# Lecture Notes: A Minibinder for a Polysaccharide Biosynthesis Domain-Containing Protein

The target was the polysaccharide biosynthesis domain-containing protein of Rhodosorus marinus, possibly one domain of it. The binder was a 67-residue minibinder.

Target sequence: MGSGKGGIIRGNAKKMADMENYENAEGLEMSWATEAMGFADRHWDLLTGLQDAKKMKVTSADAELYAAFRAAFPDLNVNVIDEEQMKSKEGKAKWRAFLDGFVKRYVEDDFNFGTLLRVDSSGKYEESNTTLVPRGQFYVIEIARNLEGFNVEL
Starting binder sequence: MSRRPGSWMPDEGQSPEVRRIQARFRRDMARASARGEGIEAVEAIMLARIRLMNRADAREEARRARQ

The predicted pose of the binder on its target:
Amino acid sequence: MGSGKGGIIRGNAKKMADMENYENAEGLEMSWATEAMGFADRHWDLLTGLQDAKKMKVTSADAELYAAFRAAFPDLNVNVIDEEQMKSKEGKAKWRAFLDGFVKRYVEDDFNFGTLLRVDSSGKYEESNTTLVPRGQFYVIEIARNLEGFNVEL
Amino acid sequence: MSRRPGSWMPDEGQSPEVRRIQARFRRDMARASARGEGIEAVEAIMLARIRLMNRADAREEARRARQ
Repeated sequence: MGSGKGGIIRGNAKKMADMENYENAEGLEMSWATEAMGFADRHWDLLTGLQDAKKMKVTSADAELYAAFRAAFPDLNVNVIDEEQMKSKEGKAKWRAFLDGFVKRYVEDDFNFGTLLRVDSSGKYEESNTTLVPRGQFYVIEIARNLEGFNVEL
Repeated sequence: MSRRPGSWMPDEGQSPEVRRIQARFRRDMARASARGEGIEAVEAIMLARIRLMNRADAREEARRARQ
């Protein structure tokens, strides 16, 4: 198995910003936003180029991350994301605890990087179907989408 | 595929429309940074670029289909 940086998608770590370390756009560089969009671009190329999304590896620890995710969020809908659940004060706190408690161990270098996530797994990256989340959330949601069969028909 | 979706990054050979979209994105990001706007504003700027690029692609595909 490869390392976390050797997974399916690779970003330029030197240009990525940590979503939890800035409070406004003043500290955000153009290169951060450009890298986040490039990451989504590469993810989409991988999704549309694969014959079997269930076999797509997102990280070197997909099985462990998936088990932890479903233990913590047994009923969370990964097919169509409830943005209020993710963006509310309560939702953010629950996700932060999960990311710090489990996800950080497996994807330490980039788990807080700002990352574009499709809201509805049946759609493409477009304005009405895209939201910005920490990279660790992207990882566990997209792993679950792959394993639970939501990325197959792309 | 007629267009590789999701190519929102600058590269050589981009149309004048795509170059204008990139210039707008750069201006909006610089303005948000100078004003200290929050992550929601950055998200909106990124989503607007995605919208504009997807519209540009749709117009190109429609033009080709009429031939």

Every structure and every binding outcome in these notes was computed; nothing was measured in the laboratory.

The site combined a greasy patch with charged edges. Target helix residues Met30, Trp32, Ala33 and Met37, with strand residues Leu116 and Leu132, supplied the hydrophobic surface. Target Asp41, Asp45, Glu126 and Glu127 supplied negative charge, and target Lys87 a positive charge. The starting binder met this surface with an N-terminal loop and two helices. Each mutant below was compared with the parent sequence, meaning the best design at that point.

1. The first mutant carried Met9 to Ser, Gly36 to Arg and Asn54 to Lys. In the parent sequence, loop residue Met9 packed against target Thr34 and Gly38, Gly36 made only marginal contact, and helix 2 residue Asn54 hydrogen-bonded to the backbone of target Tyr125. The sequence containing these three replacements was predicted to bind the target far more loosely, and the parent was kept. The model gave no reliable placement for the new residues. One likely factor was the exchange of a greasy methionine for a small, polar serine.

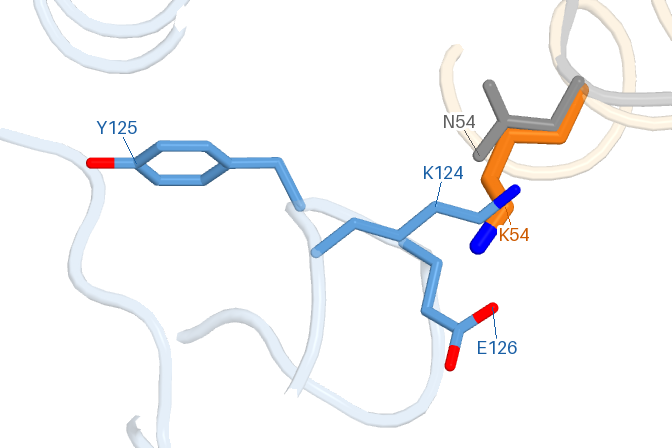
Close-up of Asn54 to Lys laid onto the parent pose, with the old side chain gray, the new one orange and target residues Lys124, Tyr125 and Glu126 blue. In every panel, a dashed line is a polar contact in that particular model; the text follows the consensus of the predictions, so the two can differ.

2. The next mutant combined Arg26 to Ile, Ala32 to Tyr, Met46 to Leu and Leu47 to Ser. Helix 1 residue Arg26 had packed on target Met30, while Ala32 had only grazed target Ala25. On helix 2, Met46 had sat against target Trp32, Ala33, Met37 and Leu116, and Leu47 against target Glu127 and Thr130. Predicted binding by this four-residue variant trailed that of the parent by a wide margin, so none of it was carried forward. No dependable new contacts could be read. Serine at position 47 probably cost hydrophobic contact.

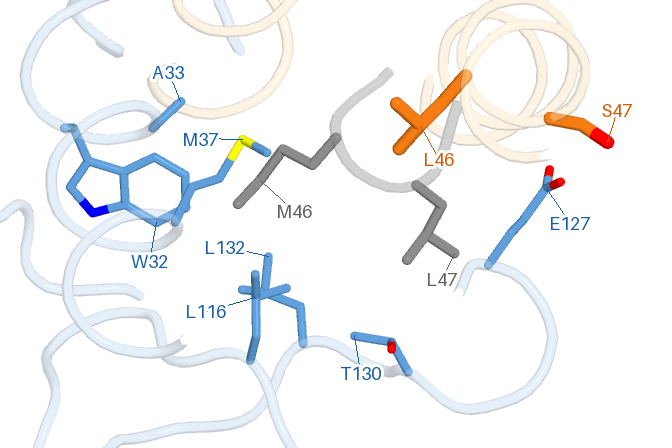
Close-up of Met46 to Leu and Leu47 to Ser laid onto the parent pose, with target residues Trp32, Ala33, Met37, Leu116, Glu127, Thr130 and Leu132.

3. This mutant held Trp8 to Phe, Gln14 to Asn and Ser33 to Ile. Loop residue Trp8 had packed on target Met37, Ala40, Asp41 and Tyr125; Gln14 had touched nothing steadily; Ser33, on helix 1, had hydrogen-bonded to the backbone of target Ala25. With these replacements, predicted binding improved plainly, and all three became part of the parent sequence. Phe8 held no steady contact, and binder Met9 and Arg26 lost their packing on target Thr34 and Met30. Ile33, however, now packed on target Glu29 and Met30. That new hydrophobic contact may have helped, though the mutant did not isolate it.

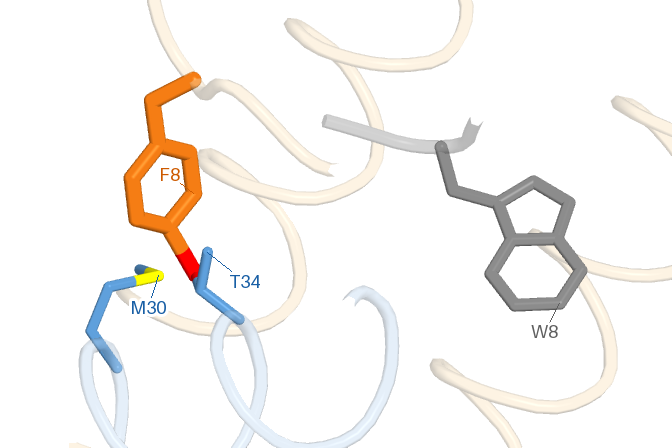
Close-up of Trp8 to Phe, with the old binder laid onto the new pose and target residues Met30 and Thr34 drawn.

4. Here the replacements were Met29 to Ala, Glu40 to Tyr, Glu43 to Asp and Met46 to Gly. Met29 had packed on target Met30 and Ala33. Glu40 had no steady partner, whereas Glu43 had hydrogen-bonded to target Thr131 and to the backbone of Leu132. Met46 had covered target Ala33, Ala36, Met37 and Leu116. The model suggested that this set left affinity for the target far lower than before, and the parent stood. The new side chains had no trustworthy pose. Glycine at position 46 has no side chain to cover the greasy patch, a probable contributor.

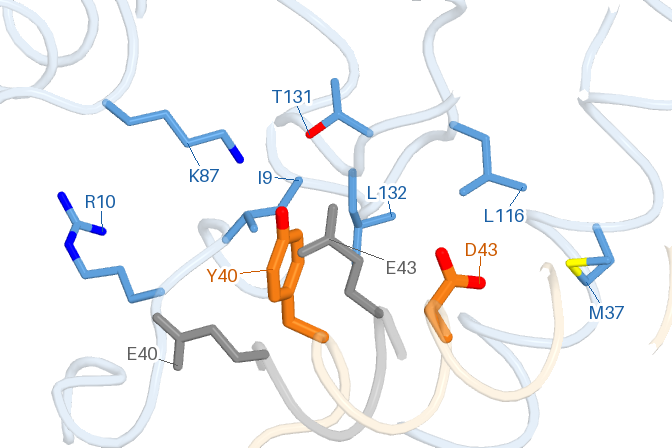
Close-up of Glu40 to Tyr and Glu43 to Asp laid onto the parent pose, with target residues Ile9, Arg10, Met37, Lys87, Leu116, Thr131 and Leu132.

5. The mutant contained Glu40 to Asp, Glu43 to Val and Leu47 to Trp. Glu40 was still without a steady contact, Glu43 bonded to target Thr131 and Leu132 as before, and Leu47 packed on target Glu127 and Thr130. The sequence containing them was predicted to bind the target more loosely, and it was not adopted. Trp47 reached target Met37, Tyr125, Glu126, Glu127 and Thr130, and Asp40 formed a salt bridge with target Lys87. Val43, though, only brushed target Leu116 and Leu132, and the pose shifted. Valine cannot replace glutamate's charge or side-chain hydrogen bonds, which may have outweighed the gains.

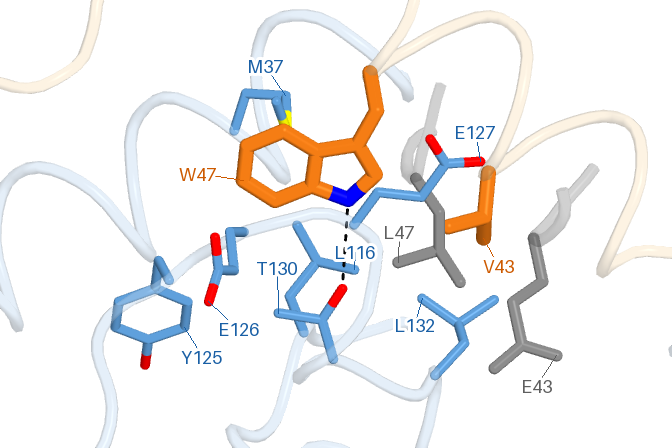
Close-up of Leu47 to Trp and Glu43 to Val, with target residues Met37, Leu116, Tyr125, Glu126, Glu127, Thr130 and Leu132.

6. Pro5 to Leu, Phe25 to Met and Ile39 to Thr came next. Pro5 had no steady contact. Phe25, on helix 1, had packed on target Ala33 and Met37, and Ile39, on helix 2, on target Arg10 and Leu132. Predicted binding by this variant fell far short of the parent's, and the parent was retained. The replacement contacts could not be resolved. Threonine is more polar than isoleucine, so it probably suited target Leu132 less well.

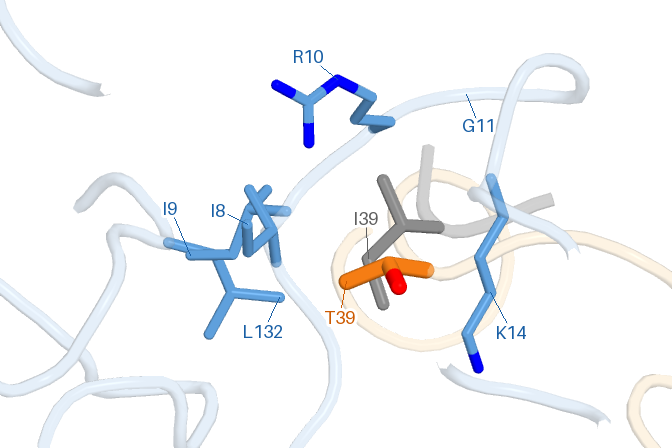
Close-up of Ile39 to Thr laid onto the parent pose, with target residues Ile8, Ile9, Arg10, Gly11, Lys14 and Leu132.

7. The replacements were Phe8 to Leu, Glu37 to Pro and Glu40 to Ile. None of the three original residues had kept a steady contact with the target. With this combination, predicted binding weakened greatly, and the parent sequence was unchanged. The model did not place the new residues with any assurance, and the earlier contacts do not explain the loss.

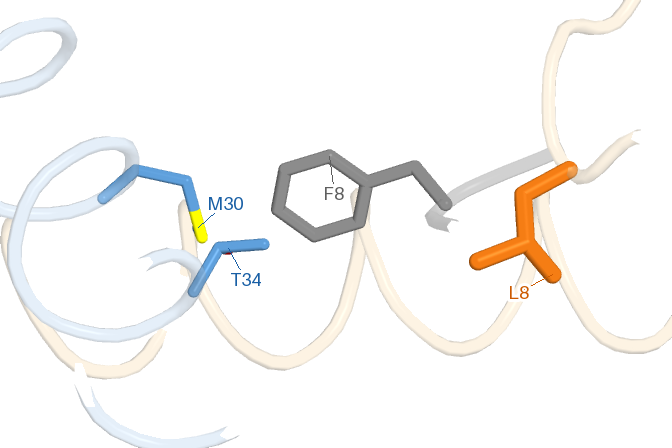
Close-up of Phe8 to Leu laid onto the parent pose, with target residues Met30 and Thr34.

8. This mutant joined Met29 to Ile, Ala30 to Tyr and Glu40 to Tyr. Met29 had packed on target Met30 and Ala33, its neighbor Ala30 had just grazed target Met30, and Glu40 had no steady contact. The model suggested that the set left affinity for the target much lower than before, and it was dropped. Its interface could not be read with confidence. Tyrosine is far larger than alanine, so crowding at position 30 was one possible cause.

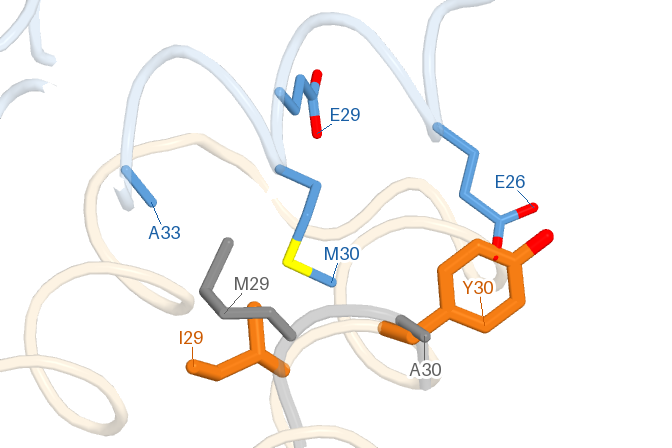
Close-up of Ala30 to Tyr and Met29 to Ile laid onto the parent pose, with target residues Glu26, Glu29, Met30 and Ala33.

9. Ala30 to Lys, Leu47 to Gln and Arg51 to His were tried together. Ala30 had grazed target Met30, Leu47 had packed on target Glu127 and Thr130, and Arg51 had paired its positive charge with target Glu127. The sequence containing these replacements was predicted to bind the target far more loosely, so the parent remained. No new contact could be assigned securely. Histidine is less reliably charged than arginine, which probably weakened the pairing with Glu127.

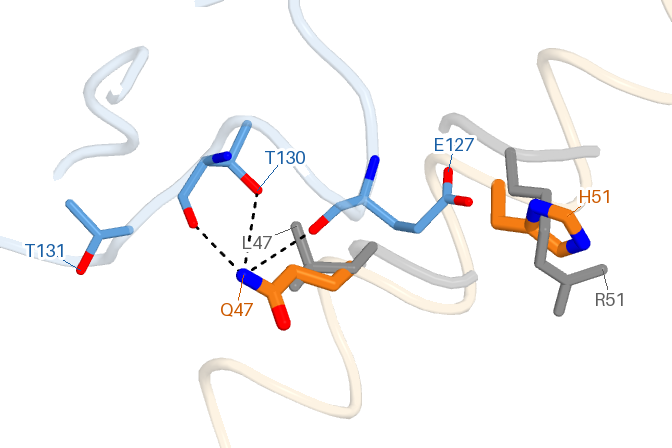
Close-up of Leu47 to Gln and Arg51 to His, with target residues Glu127, Thr130 and Thr131.

10. The mutant carried Ile33 to Tyr, Glu43 to Phe and Leu47 to Tyr. Ile33 had packed on target Glu29 and Met30, Glu43 had hydrogen-bonded to target Thr131 and the backbone of Leu132, and Leu47 had packed on target Glu127 and Thr130. Predicted binding by this variant trailed that of the parent badly, and nothing was kept. The modelled pose was too uncertain to interpret. Phenylalanine could not supply the side-chain hydrogen bonds of Glu43, a likely part of the loss.

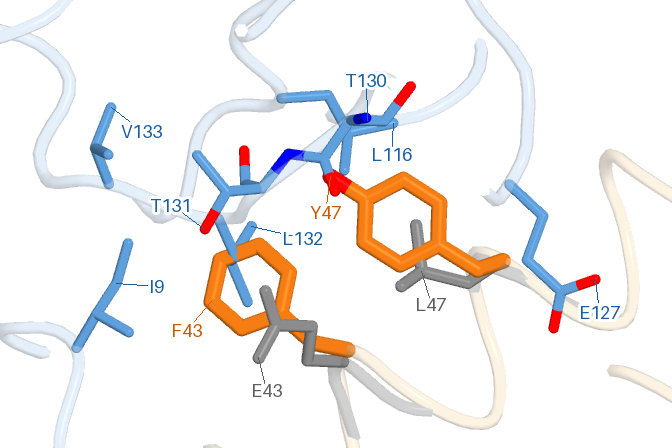
Close-up of Glu43 to Phe and Leu47 to Tyr laid onto the parent pose, with target residues Ile9, Leu116, Glu127, Thr130, Thr131, Leu132 and Val133.

11. Two modest replacements, Ile39 to Leu and Ile50 to Val, accompanied Glu40 to Tyr. Ile39 had packed on target Arg10 and Leu132, and Ile50 on target Met37, Glu126 and Thr130; Glu40 had no steady contact. With these changes, predicted binding weakened greatly, and the parent was kept. The new contacts were unresolved, and the old ones do not show why such similar side chains should accompany so large a drop.

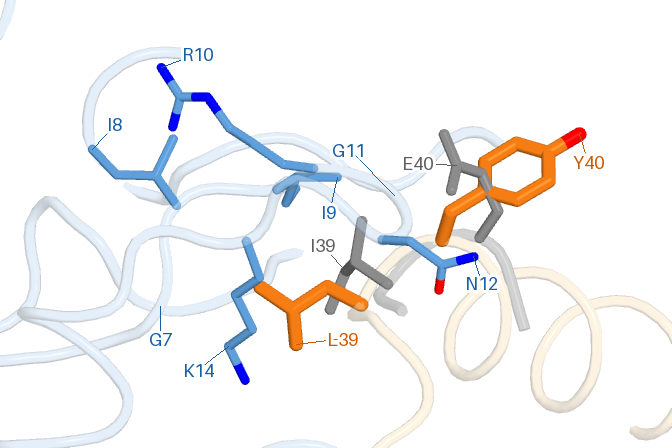
Close-up of Ile39 to Leu and Glu40 to Tyr laid onto the parent pose, with target residues Gly7, Ile8, Ile9, Arg10, Gly11, Asn12 and Lys14.

12. This mutant had Met9 to Leu, Arg49 to Gln, Arg55 to Glu and Asp57 to Asn. Met9 no longer held a steady contact, Arg49 packed on target Met37, and Arg55 and Asp57 touched nothing steadily. The model suggested that the set left affinity for the target plainly higher than before, and all four replacements entered the parent sequence. Leu9 now packed on target Asp41, and Gln49 kept its contact with Met37. The new contact at position 9 may have contributed, but the other three changes came with it.

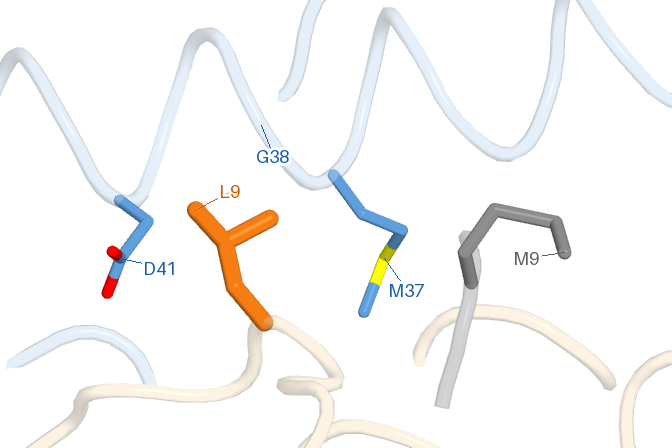
Close-up of Met9 to Leu, with the old binder laid onto the new pose and target residues Met37, Gly38 and Asp41 drawn.

13. Ala30 to Phe, Ile39 to Trp and Met46 to Leu followed. Ala30 had grazed target Met30, Ile39 had packed on target Met19 and Leu132, and Met46 on target Trp32, Ala36, Met37 and Leu116. The sequence containing them was predicted to bind the target more loosely, and the parent stood. Trp39 gained many contacts, including target Ala17, Tyr22 and Trp32, and hydrogen-bonded to the backbone of target Asn21 and Asn24. Leu46 lost Ala36 but gained Leu132. The contact gains do not explain the decline; more contact did not mean better predicted binding.

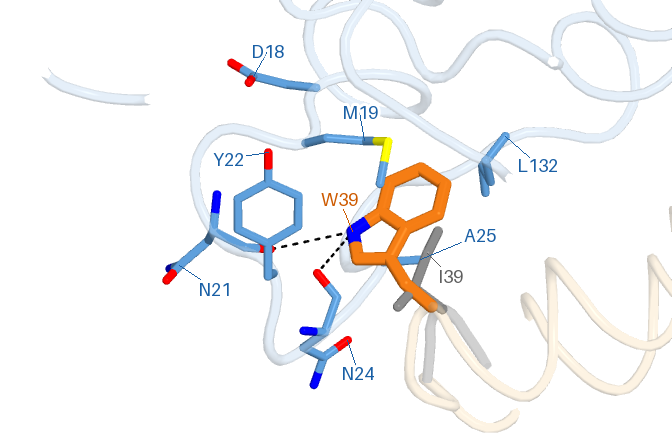
Close-up of Ile39 to Trp, with target residues Asp18, Met19, Asn21, Tyr22, Asn24, Ala25 and Leu132.

14. The next set was Leu9 to Asn, Met29 to Leu and Glu43 to Pro. Leu9 had packed on target Asp41, and Met29 on target Met30 and Ala33. Glu43 had formed a salt bridge with target Lys87 and hydrogen bonds to Thr131 and the backbone of Leu132. Predicted binding by this variant was far below the parent's, and it was rejected. The new arrangement could not be trusted. Proline lacks glutamate's charge and fits poorly within a helix, so position 43 was a likely weak point.

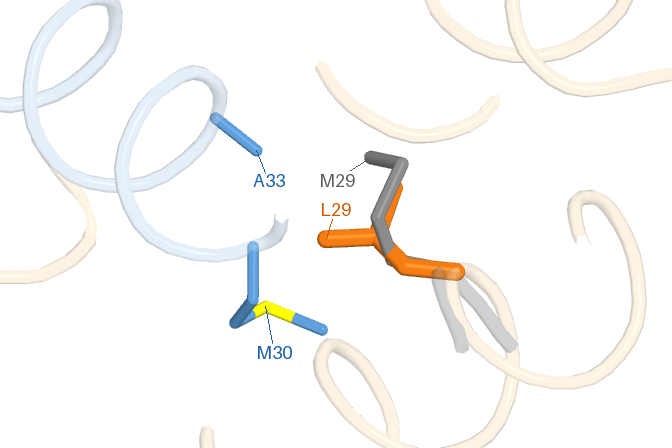
Close-up of Met29 to Leu laid onto the parent pose, with target residues Met30 and Ala33.

15. Ser15 to Pro, Ala48 to Lys and Gln49 to Tyr were combined. Ser15 had no steady contact, Ala48 had grazed target Glu127, and Gln49 had packed on target Met37. With these replacements, predicted binding improved plainly, and all three were carried forward. Lys48 still only grazed Glu127, and Tyr49 touched Met37 less firmly than Gln49 had. Elsewhere, binder Leu9 gained target Arg42, while binder Arg4 moved its packing from target Asp45 to Asp41. Lysine's positive charge near Glu127 may have been favorable, but the contacts do not settle the cause.

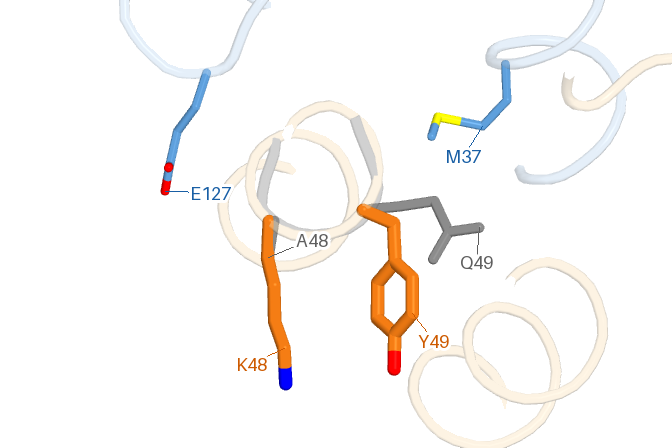
Close-up of Gln49 to Tyr and Ala48 to Lys, with target residues Met37 and Glu127.

16. This mutant held Ser2 to Ala, Leu9 to Phe and Met46 to Ile. Ser2 had no steady contact, Leu9 had packed on target Gly38, Asp41 and Arg42, and Met46 on target Trp32, Ala33, Met37 and Leu116. The model suggested that the set left affinity for the target far lower than before, so the parent was retained. Ile46 kept all four of Met46's contacts, but Phe9 kept only Gly38. The bulkier ring may have fitted less well at position 9.

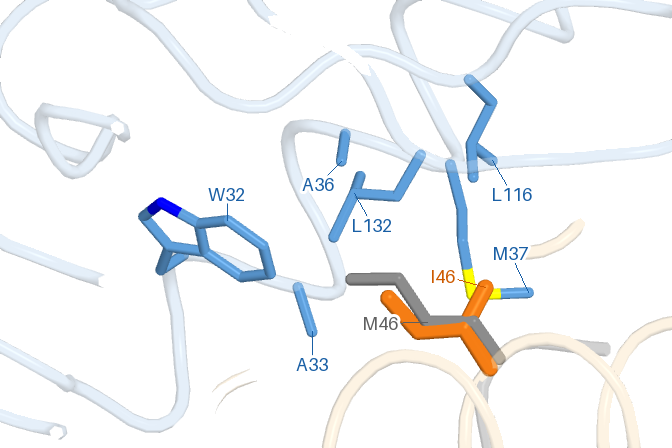
Close-up of Met46 to Ile, with target residues Trp32, Ala33, Ala36, Met37, Leu116 and Leu132.

17. Arg26 to Tyr, Lys48 to Leu and Ile50 to Val were introduced together. Arg26 had packed on target Met30, Lys48 had grazed target Glu127, and Ile50 had packed on target Glu126 and Thr130. The sequence containing them was predicted to bind the target far more loosely, and the parent stayed in place. Tyr26 still met Met30, Leu48 lost its slight contact, and Val50 kept Glu126 but not Thr130. Valine's smaller side chain may account for that last loss, though hardly for the whole drop.

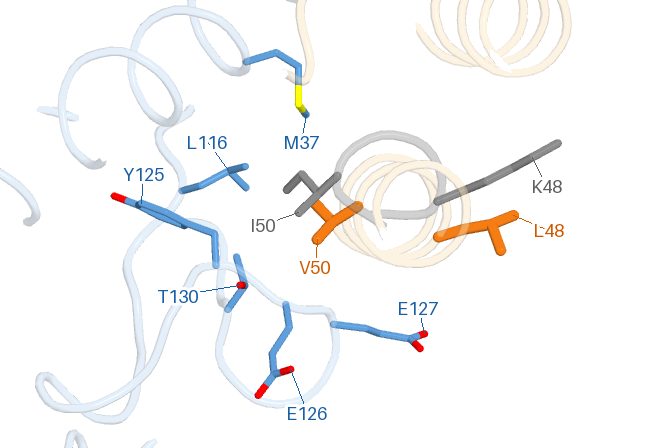
Close-up of Ile50 to Val and Lys48 to Leu, with target residues Met37, Leu116, Tyr125, Glu126, Glu127 and Thr130.

18. The mutant contained Phe8 to Trp, Phe25 to Asp, Ile33 to Thr and Tyr49 to Trp. Phe8 had packed on target Met37, with its backbone hydrogen-bonded to target Asp41. Phe25 had packed on target Ala33 and Met37, Ile33 on target Leu28 and Glu29, and Tyr49 had grazed Met37. Predicted binding by this variant trailed that of the parent by a wide margin, and none of the four was adopted. The new contacts were not resolved. Placing a charged aspartate against greasy Ala33 and Met37 was probably costly.

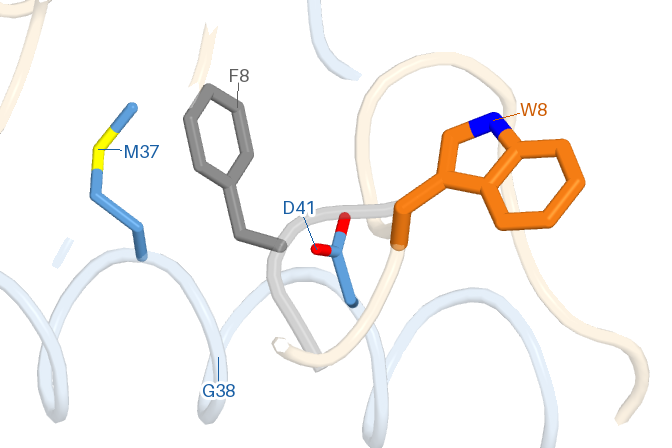
Close-up of Phe8 to Trp laid onto the parent pose, with target residues Met37, Gly38 and Asp41.

The best design overall was therefore the mutant from paragraph 15, predicted to bind far better than the starting sequence.

Final binder sequence: MSRRPGSFLPDEGNPPEVRRIQARFRRDMARAIARGEGIEAVEAIMLKYIRLMNEANAREEARRARQ

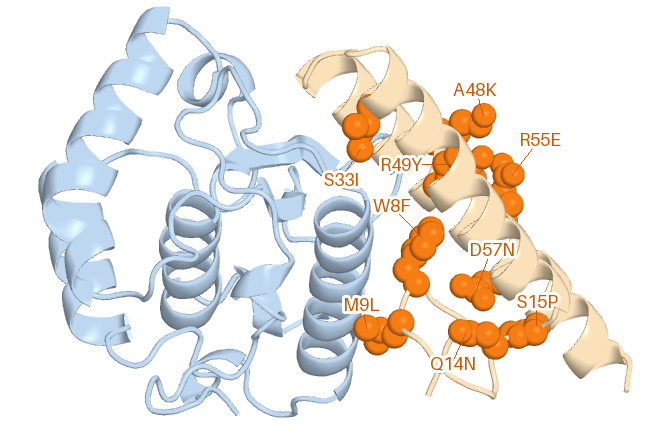
The whole final complex, with the target pale blue, the binder pale orange and the side chains that differ from the start shown as orange spheres.

What this target wants from a binder

The predictions favored a greasy core with charged residues around it. On helix 1, Phe25 and Met29 covered target Met30, Ala33 and Met37, and Ile33 added hydrophobic contact nearby. On helix 2, Met46 filled the center, flanked by Ile39, Val42, Leu47 and Ile50. Every replacement tried at 25, 29, 39, 46, 47 and 50 accompanied a predicted loss, even when the new residue was also hydrophobic. Size and shape may therefore matter as well as greasiness.

The charged positions had clear partners. Glu43 answered target Lys87 and Thr131, and its four replacements, including the similar aspartate, all came with losses. Arg51 paired with target Glu127, and Arg4 with Asp41 and Asp45, so positive charge suited those acidic places. Arg4 itself was never varied. Asn54 reached the backbone of Tyr125, and its one replacement accompanied a large loss.

In the N-terminal loop, the predictions favored Phe8 and Leu9; serine, asparagine and phenylalanine at position 9 all appeared in weaker mutants. Things to avoid were polar or charged residues facing the greasy patch, proline at position 43, bulk at position 30, and added contact for its own sake. Because replacements always came in groups, each lesson about a single position remains tentative.